The target is a polynucleotide kinase PNKP phosphatase domain-containing protein from Sutterellaceae.

Target sequence: MIRRKPQAIIFDLDGTLCDCEHRVHFMRERPKRREEFHSACVFDKVVPACKALIDMAEEKGIKVILLSARPARFKPQTEEWLTKNKIHYDQLILSHYPELSDPDYKLKMYRELIEPFTEVLFTVDDRDSVVQMWRDNAITCLDIAGNHFS

Starting minibinder sequence: MATFRVRRAKRKGGPDYLDIQAILDGRLIDVQNLPASIPMGPDDELIDEEIYTTEEARELLRR

Co-folded model of the target and the binder:
């Protein structure tokens, strides 16, 4: 008997589940203040639509996978924020690939670490290049940003 | 292709547990909250360790 893969939804963090507007100014500076930008994630507001979707997924037994290009060294700050805001998740994947573009990184993590273990129903993301990457790979992506020119 | 380092460990006073990490491009990747995966503490006893293929890991995690 072939066992069916559990179903999952993939959520991005920055600009999707995590409202990062208060810290984007660090990335507008030259040179960019990347460490401060990422460290300040502990102060993000939760995007209510994403939390609602996560809570509904949990109630339905759908796995929640958090997949972010945020560097892996910020895992403590990320986990602190998730715990403080009572975010349910089944996997958290942060980046060990600073050399890859966001879409290339996320596709690599999907193919190697997610797809073999789960059936992804859809993804939620805000960055145009990533949204396009998911869609180019026949994966439904809900674009939370809404105001991007496509 | 990813492989998975599966460690079986023992914490004093507790049941045996698994610490599972992905290995990809020579990098150890934490896949937080993989079912039944708990990061091994420095004082815990390592019982055994194996490198699993993706399919072996998938079968292990079906439980």
């Amino acid at each position: 008997m072939i066992r069916r893969k559990p179903q999952a939804i993939i959520f991005d963090l920055d600009g999707t589940l995590c409202d990062c507007e208060h810290r984007v100014h660090f990335m507008r500076e030259r040179p960019k203040r990347r460490e401060e930008f990422h460290s300040a994630c502990v102060f993000d507001k939760v995007v209510p639509a994403c939390k609602a979707l996560i809570d509904m997924a949990e109630e339905k037994g759908i796995k929640v996978i958090l997949l972010s290009a945020r560097p892996a060294r910020f895992k403590p700050q990320t986990e602190e924020w998730l715990t403080k805001n009572k975010i349910h998740y089944d996997q958290l994947i942060l980046s060990h690939y600073p050399e890859l573009s966001d879409p290339d990184y996320k596709l690599k993590m999907y193919r190697e670490l997610i797809e073999p273990f789960t059936e992804v129903l859809f993804t939620v993301d805000d960055r145009d290049s990533v949204v396009q990457m998911w869609r180019d790979n026949a994966i439904t992506c809900l674009d939370i940003a809404g105001n991007h020119f496509s | 292709m990813a492989t998975f380092r599966v460690r079986r460990a023992k914490r004093k006073g507790g049941p045996d547990y698994l610490d599972i990490q992905a290995i990809l491009d020579g990098r150890l990747i934490d896949v937080q909250n993989l079912p039944a995966s708990i990061p091994m503490g420095p004082d815990d006893e390592l019982i055994d360790e194996e490198i699993y293929t993706t399919e072996e890991a998938r079968e292990l995690l079906r439980r």

All structures and binding outcomes here were computed, and none was measured.

## Variant 1

The starting design was the first reference, the best binder so far. Met1→Lys + Asp25→Met + Arg58→Leu changed a residue grazing target Glu112, an aspartate bonded to target Tyr97 and Lys108, and an arginine hydrogen-bonded to the backbone of target Pro116.

The variant was predicted to bind worse and was dropped. Met25 and Leu58 still touched the target, but their greasy side chains could not replace the hydrogen bonds or salt bridge, which probably explained the decline.

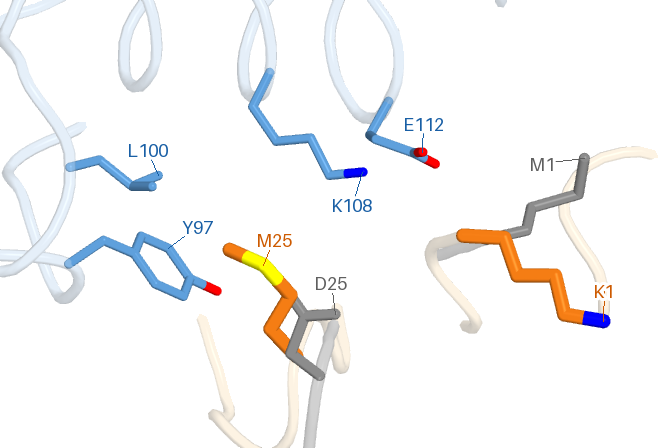
Asp25→Met and Met1→Lys (old side chains gray, new ones orange) with target Tyr97, Lys108 and Glu112 (blue). Dashes in these pictures mark polar contacts in a single prediction; only those that persist from model to model count as bonds in the text.

## Variant 2

Ala22→Asn + Asp25→Glu + Leu28→Phe + Val31→Ser altered the second and third strands and their connecting loop. On the target, Ala22 had touched Leu113, Asp25 had paired with Lys108, Leu28 had brushed His96, and Val31 had met Gln91 and Ile93.

It was predicted to bind far worse, with no reliable placement. Polar groups facing leucine and isoleucine may have been costly.

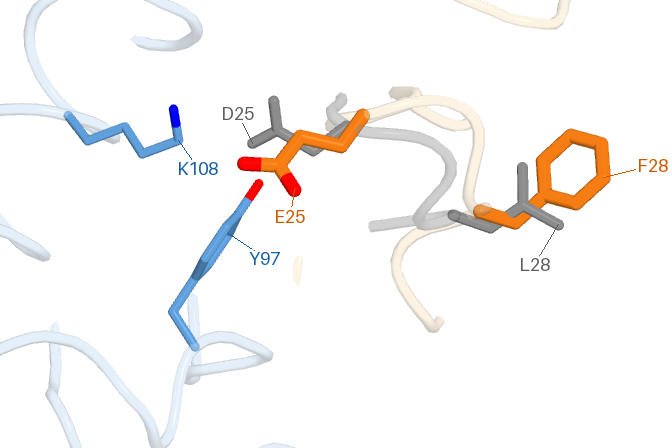
Asp25→Glu and Leu28→Phe, overlaid on the reference pose, with target Tyr97 and Lys108.

## Variant 3

Phe4→Asp + Ala57→Met replaced a first-strand ring lying against target Leu113 and Phe117, and a helix alanine also touching Phe117.

This pair was predicted to bind far worse, and no convincing complex emerged. Burying a charge against hydrophobic side chains sacrifices its hydration, making Asp4 the likelier cause.

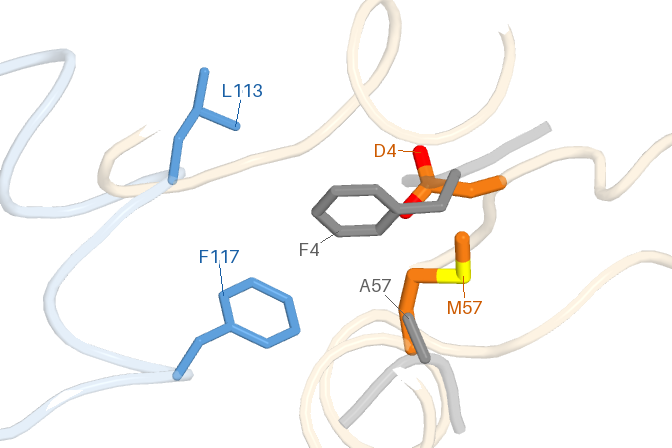
Phe4→Asp and Ala57→Met, overlaid on the reference pose, with target Leu113 and Phe117.

## Variant 4

Phe4→Ser + Ala22→Ser + Asn33→Tyr + Glu59→Asn changed two partners of target Leu113, an asparagine bonded to the backbone of target Tyr89, and a glutamate without a steady partner.

The result was predicted to bind far worse, its position uncertain. The small, polar serines plausibly left the target's hydrophobic patch uncovered.

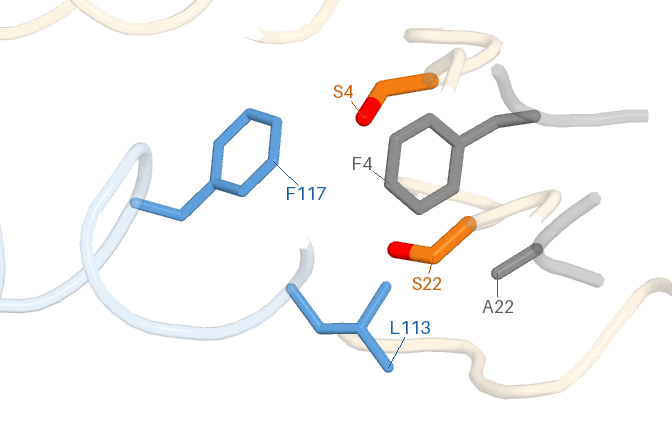
Phe4→Ser and Ala22→Ser with target Leu113 and Phe117.

## Variant 5

Before Ile29→Gln + Thr54→Tyr, the third-strand isoleucine rested on target His96 and Leu113, and the helix threonine on target Pro116 and Phe117.

Predicted to bind far worse, this variant left the starting design as the reference. It had no trustworthy pose to inspect, but glutamine's polarity or tyrosine's bulk could have disrupted packing.

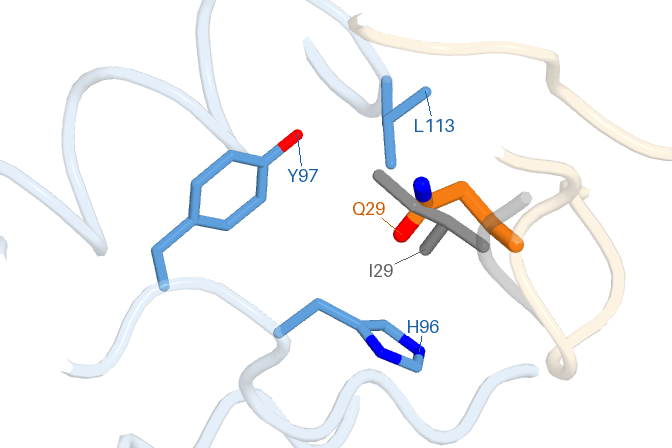
Ile29→Gln with target His96, Tyr97 and Leu113.

## Variant 6

Phe4→Trp + Leu34→Glu + Ala57→Leu + Arg58→Val changed three residues around target Phe117, plus Leu34, which skimmed target Asp90 and Gln91.

The combination was predicted to bind better and became the reference. Trp4 covered target Leu113 and Phe117, Leu57 met Phe117, and Val58 touched target Pro116 without arginine's hydrogen bond. Glu34 stayed peripheral. Larger hydrophobic side chains at 4 and 57 probably covered the patch more fully, though neither was tested alone.

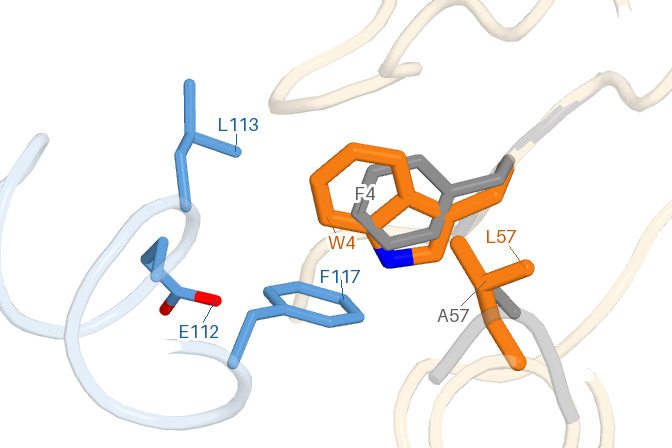
Phe4→Trp and Ala57→Leu with target Glu112, Leu113 and Phe117.

## Variant 7

Asp19→Ala + Ile38→Thr changed a second-strand residue and a loop residue, neither in lasting contact with the target.

This variant was predicted to bind better and took over as the reference. Both positions remained off the interface, yet binder Leu28 gained a backbone hydrogen bond to target His96, and binder Val31 paired backbones with target Leu92. Binder Leu24 lost its bond to target Tyr97. Any effect was presumably indirect, perhaps a shift in how the third strand sat.

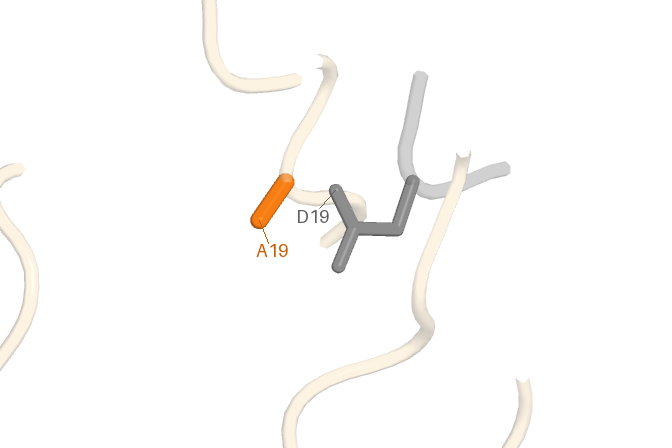
Asp19→Ala, with no target residue near enough to draw.

## Variant 8

Next came Ile29→Val + Val31→Tyr + Pro39→Phe + Met40→Glu. On the target, Ile29 had reached His96, Met109 and Leu113, Val31 had lain along Gln91 to Ile93, and both loop residues had bordered Glu79.

It was predicted to bind worse and was set aside. Val29 retained only target His96, Tyr31 reached target Phe117 but gave up Leu92 and Ile93, and positions 39 and 40 lost contact. A looser strand and loop seemed the likely cost.

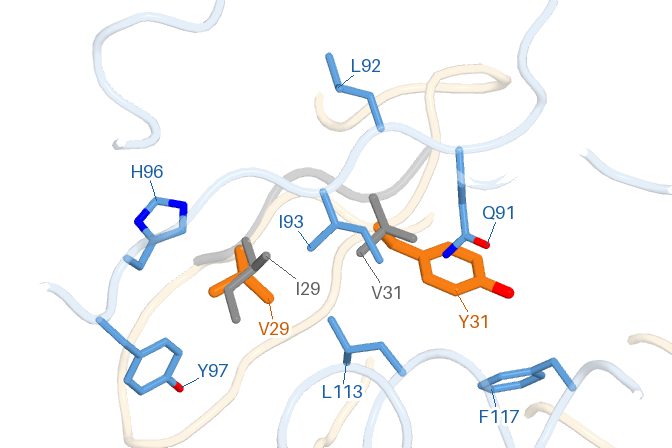
Val31→Tyr and Ile29→Val with target Gln91, Leu92, Ile93, His96, Leu113 and Phe117.

## Variant 9

Leu24→Phe + Leu28→Val + Asp30→Lys + Val31→Ala replaced residues contacting target Glu112, His96, Lys75 and Ile93, respectively.

The variant was predicted to bind far worse. It moved to another pose, with Phe24 on target Pro48 and Lys30 on target Ile144 and Ala145. Reversing the charge opposite Lys75 while trimming Val31 may have made the original site unfavorable.

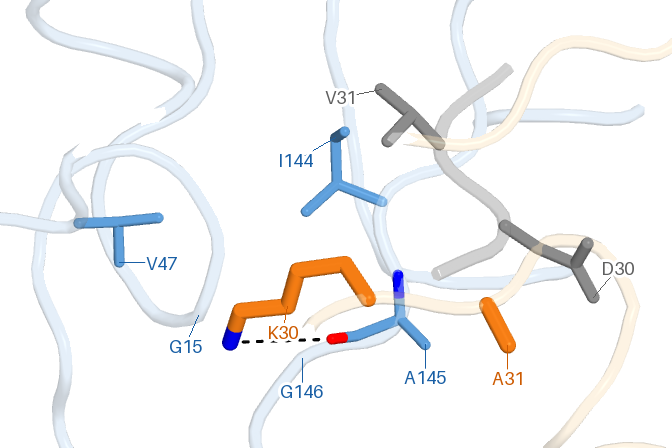
Asp30→Lys and Val31→Ala, with the old binder overlaid on the new pose, near target Ile144 and Ala145.

## Variant 10

Ala9→Val + Val58→Arg changed a first-strand residue off the interface and a helix valine touching target Phe117.

It was predicted to bind about as well as the reference, which stayed. Arg58 regained its hydrogen bond to the backbone of target Pro116 but approached target Lys5, so repulsion may have offset the gain.

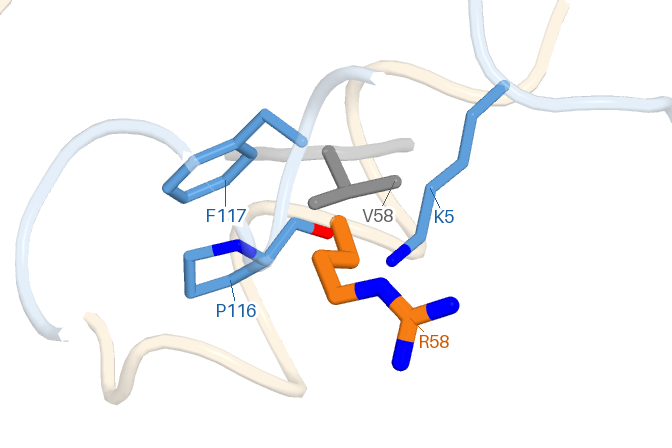
Val58→Arg with target Lys5, Pro116 and Phe117.

## Variant 11

Ala2→Arg + Arg27→Glu + Leu28→Met + Asp30→Pro mostly concerned the third strand. Arg27 and Asp30 had formed salt bridges with target Glu99 and Lys75, Leu28 had bonded to target His96, and Ala2 had made only glancing contact.

This set was predicted to bind far worse and could not be placed reliably. Glu27 would face a like charge, while proline would remove a salt bridge and could distort the strand.

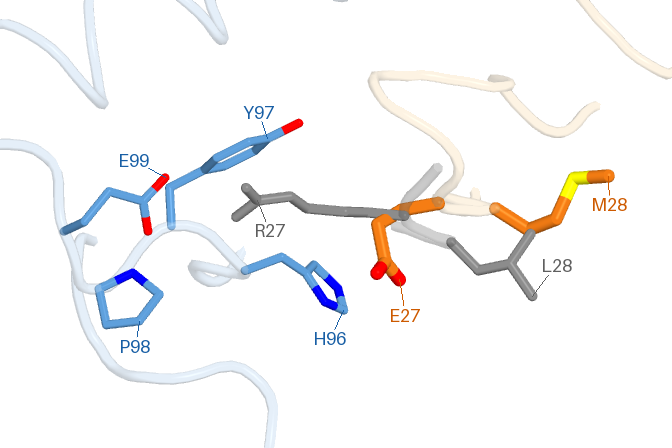
Arg27→Glu and Leu28→Met with target His96, Tyr97, Pro98 and Glu99.

## Variant 12

Ile29→His + Ser37→Asn replaced the isoleucine against target His96, Met109 and Leu113, and a loop serine hydrogen-bonded to target Tyr89 through both backbone and side chain.

The pair was predicted to bind far worse, without a credible complex. Position 29 may need isoleucine's size and hydrophobicity, although losing the serine could also have mattered.

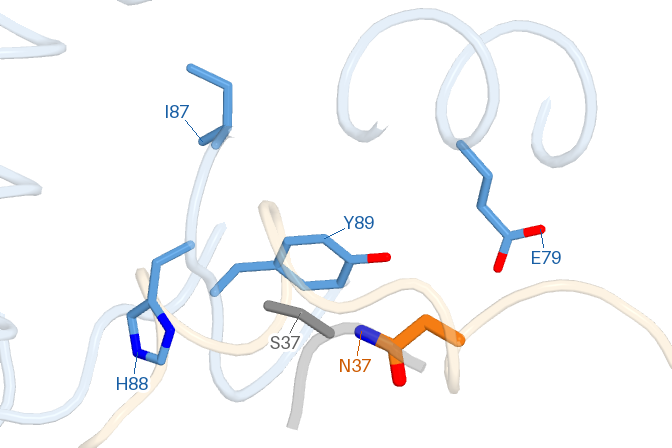
Ser37→Asn, overlaid on the reference pose, with target Glu79, Ile87, His88 and Tyr89.

## Variant 13

In Gln32→Ile + Ala36→Pro + Val58→Arg, the outgoing glutamine had hydrogen-bonded to target Gln91, the loop alanine had touched target Asp90, and the valine had met target Phe117.

Predicted to bind better, this became the reference. Ile32 lay against Gln91, Pro36 reached target His88 as well as Asp90, and Arg58 bonded to target Pro116. Since Arg58 brought no clear gain in variant 10, the other substitutions probably mattered more, with proline perhaps stiffening the loop.

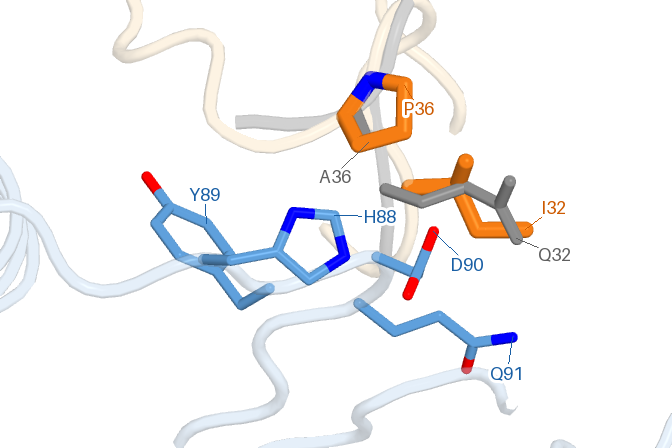
Ala36→Pro and Gln32→Ile with target His88, Tyr89, Asp90 and Gln91.

## Variant 14

Pro36→Ala + Pro39→Leu exchanged two loop prolines, the first against target His88 and Asp90, the second against target Glu79.

The variant was predicted to bind far worse. Leu39 still touched Glu79, but Ala36 no longer reached His88, and binder Ser37 lost its backbone pairing with target Tyr89. Proline restricts backbone motion, so these rings had likely held the loop in a suitable shape.

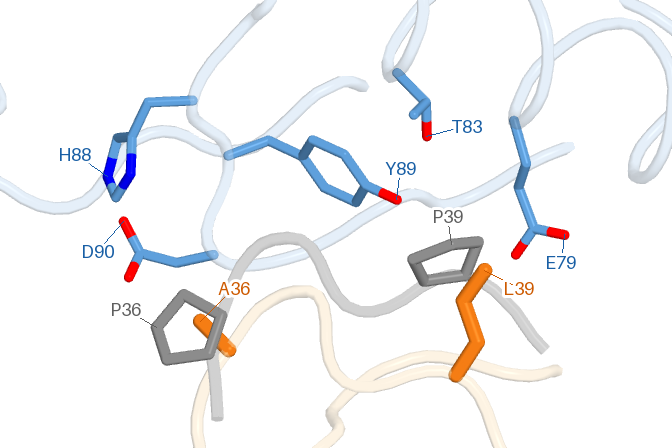
Pro36→Ala and Pro39→Leu with target Glu79, His88, Tyr89 and Asp90.

## Variant 15

Trp4→Phe + Arg27→Gln + Pro39→His + Thr54→Tyr altered two neighbors of target Phe117, the arginine paired with target Glu99, and the proline beside target Glu79.

It too was predicted to bind far worse. Phe4 and Tyr54 still covered the hydrophobic patch, but Gln27 lacked the salt bridge, His39 hardly reached Glu79, and the third strand lost its bonds to target His96 and Leu92. Loosening of that strand was a plausible cause.

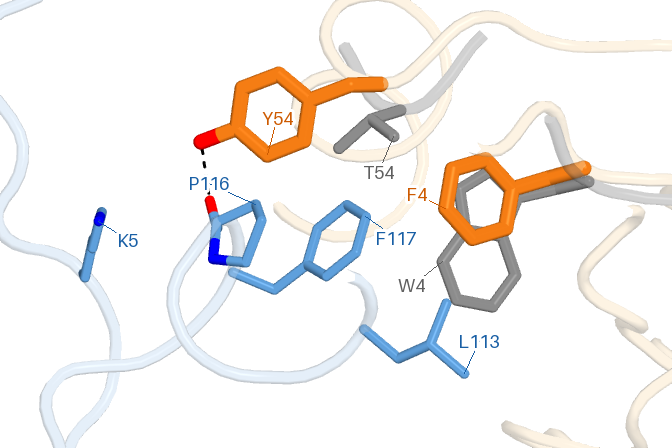
Thr54→Tyr and Trp4→Phe with target Lys5, Leu113, Pro116 and Phe117.

## Variant 16

Trp4→Ala + Asp30→Trp replaced the ring over target Leu113 and Phe117 and the aspartate paired with target Lys75.

This variant was predicted to bind far worse and had no dependable placement. Losing hydrophobic cover and a charge pair together probably removed too much support.

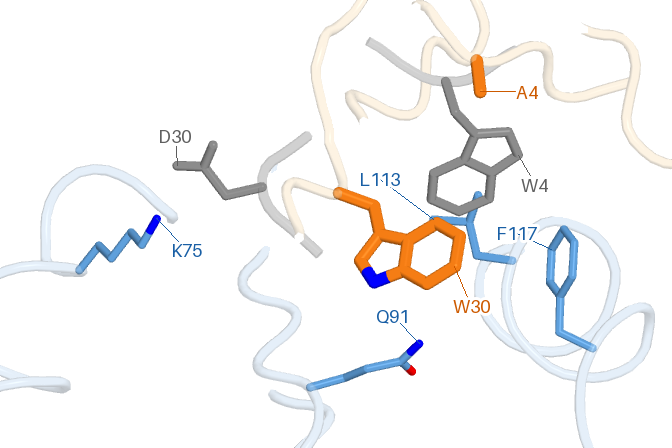
Asp30→Trp and Trp4→Ala with target Lys75, Gln91, Leu113 and Phe117.

## What the predictions favor

Variant 13 was the best design, predicted to bind far better than the start. It carried Phe4→Trp + Asp19→Ala + Gln32→Ile + Leu34→Glu + Ala36→Pro + Ile38→Thr + Ala57→Leu, with position 58 back to arginine.

Final sequence: MATWRVRRAKRKGGPDYLAIQAILDGRLIDVINEPPSTPMGPDDELIDEEIYTTEELRELLRR

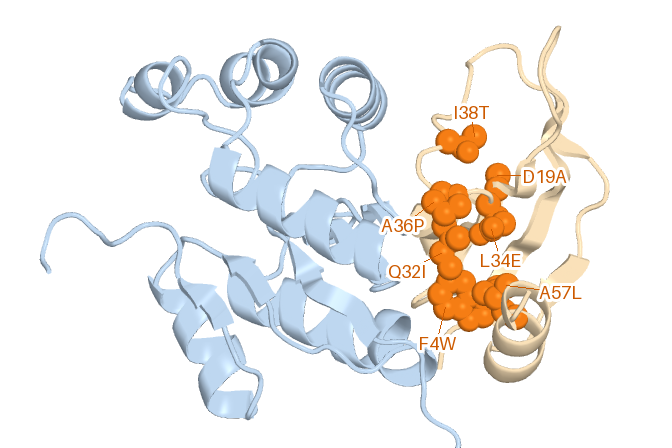
The final complex, with the target pale blue, the binder pale orange and side chains that differ from the start as orange spheres.

Substitutions always came in groups, so individual preferences are inferences. The predictions favor covering target Leu113 and Phe117 with a large aromatic at binder position 4, isoleucine at 29 and leucine at 57. They also favor complementary charges: binder Asp25, Arg27 and Asp30 opposite target Lys108, Glu99 and Lys75. Valine at 31 suits a strand pairing with target Leu92, while prolines at 36 and 39 appear to hold binder Ser37 against target Tyr89.

The same predictions argue against small or polar residues at binder position 4, shorter or polar ones at 29, removing or reversing the paired charges, and replacing both loop prolines.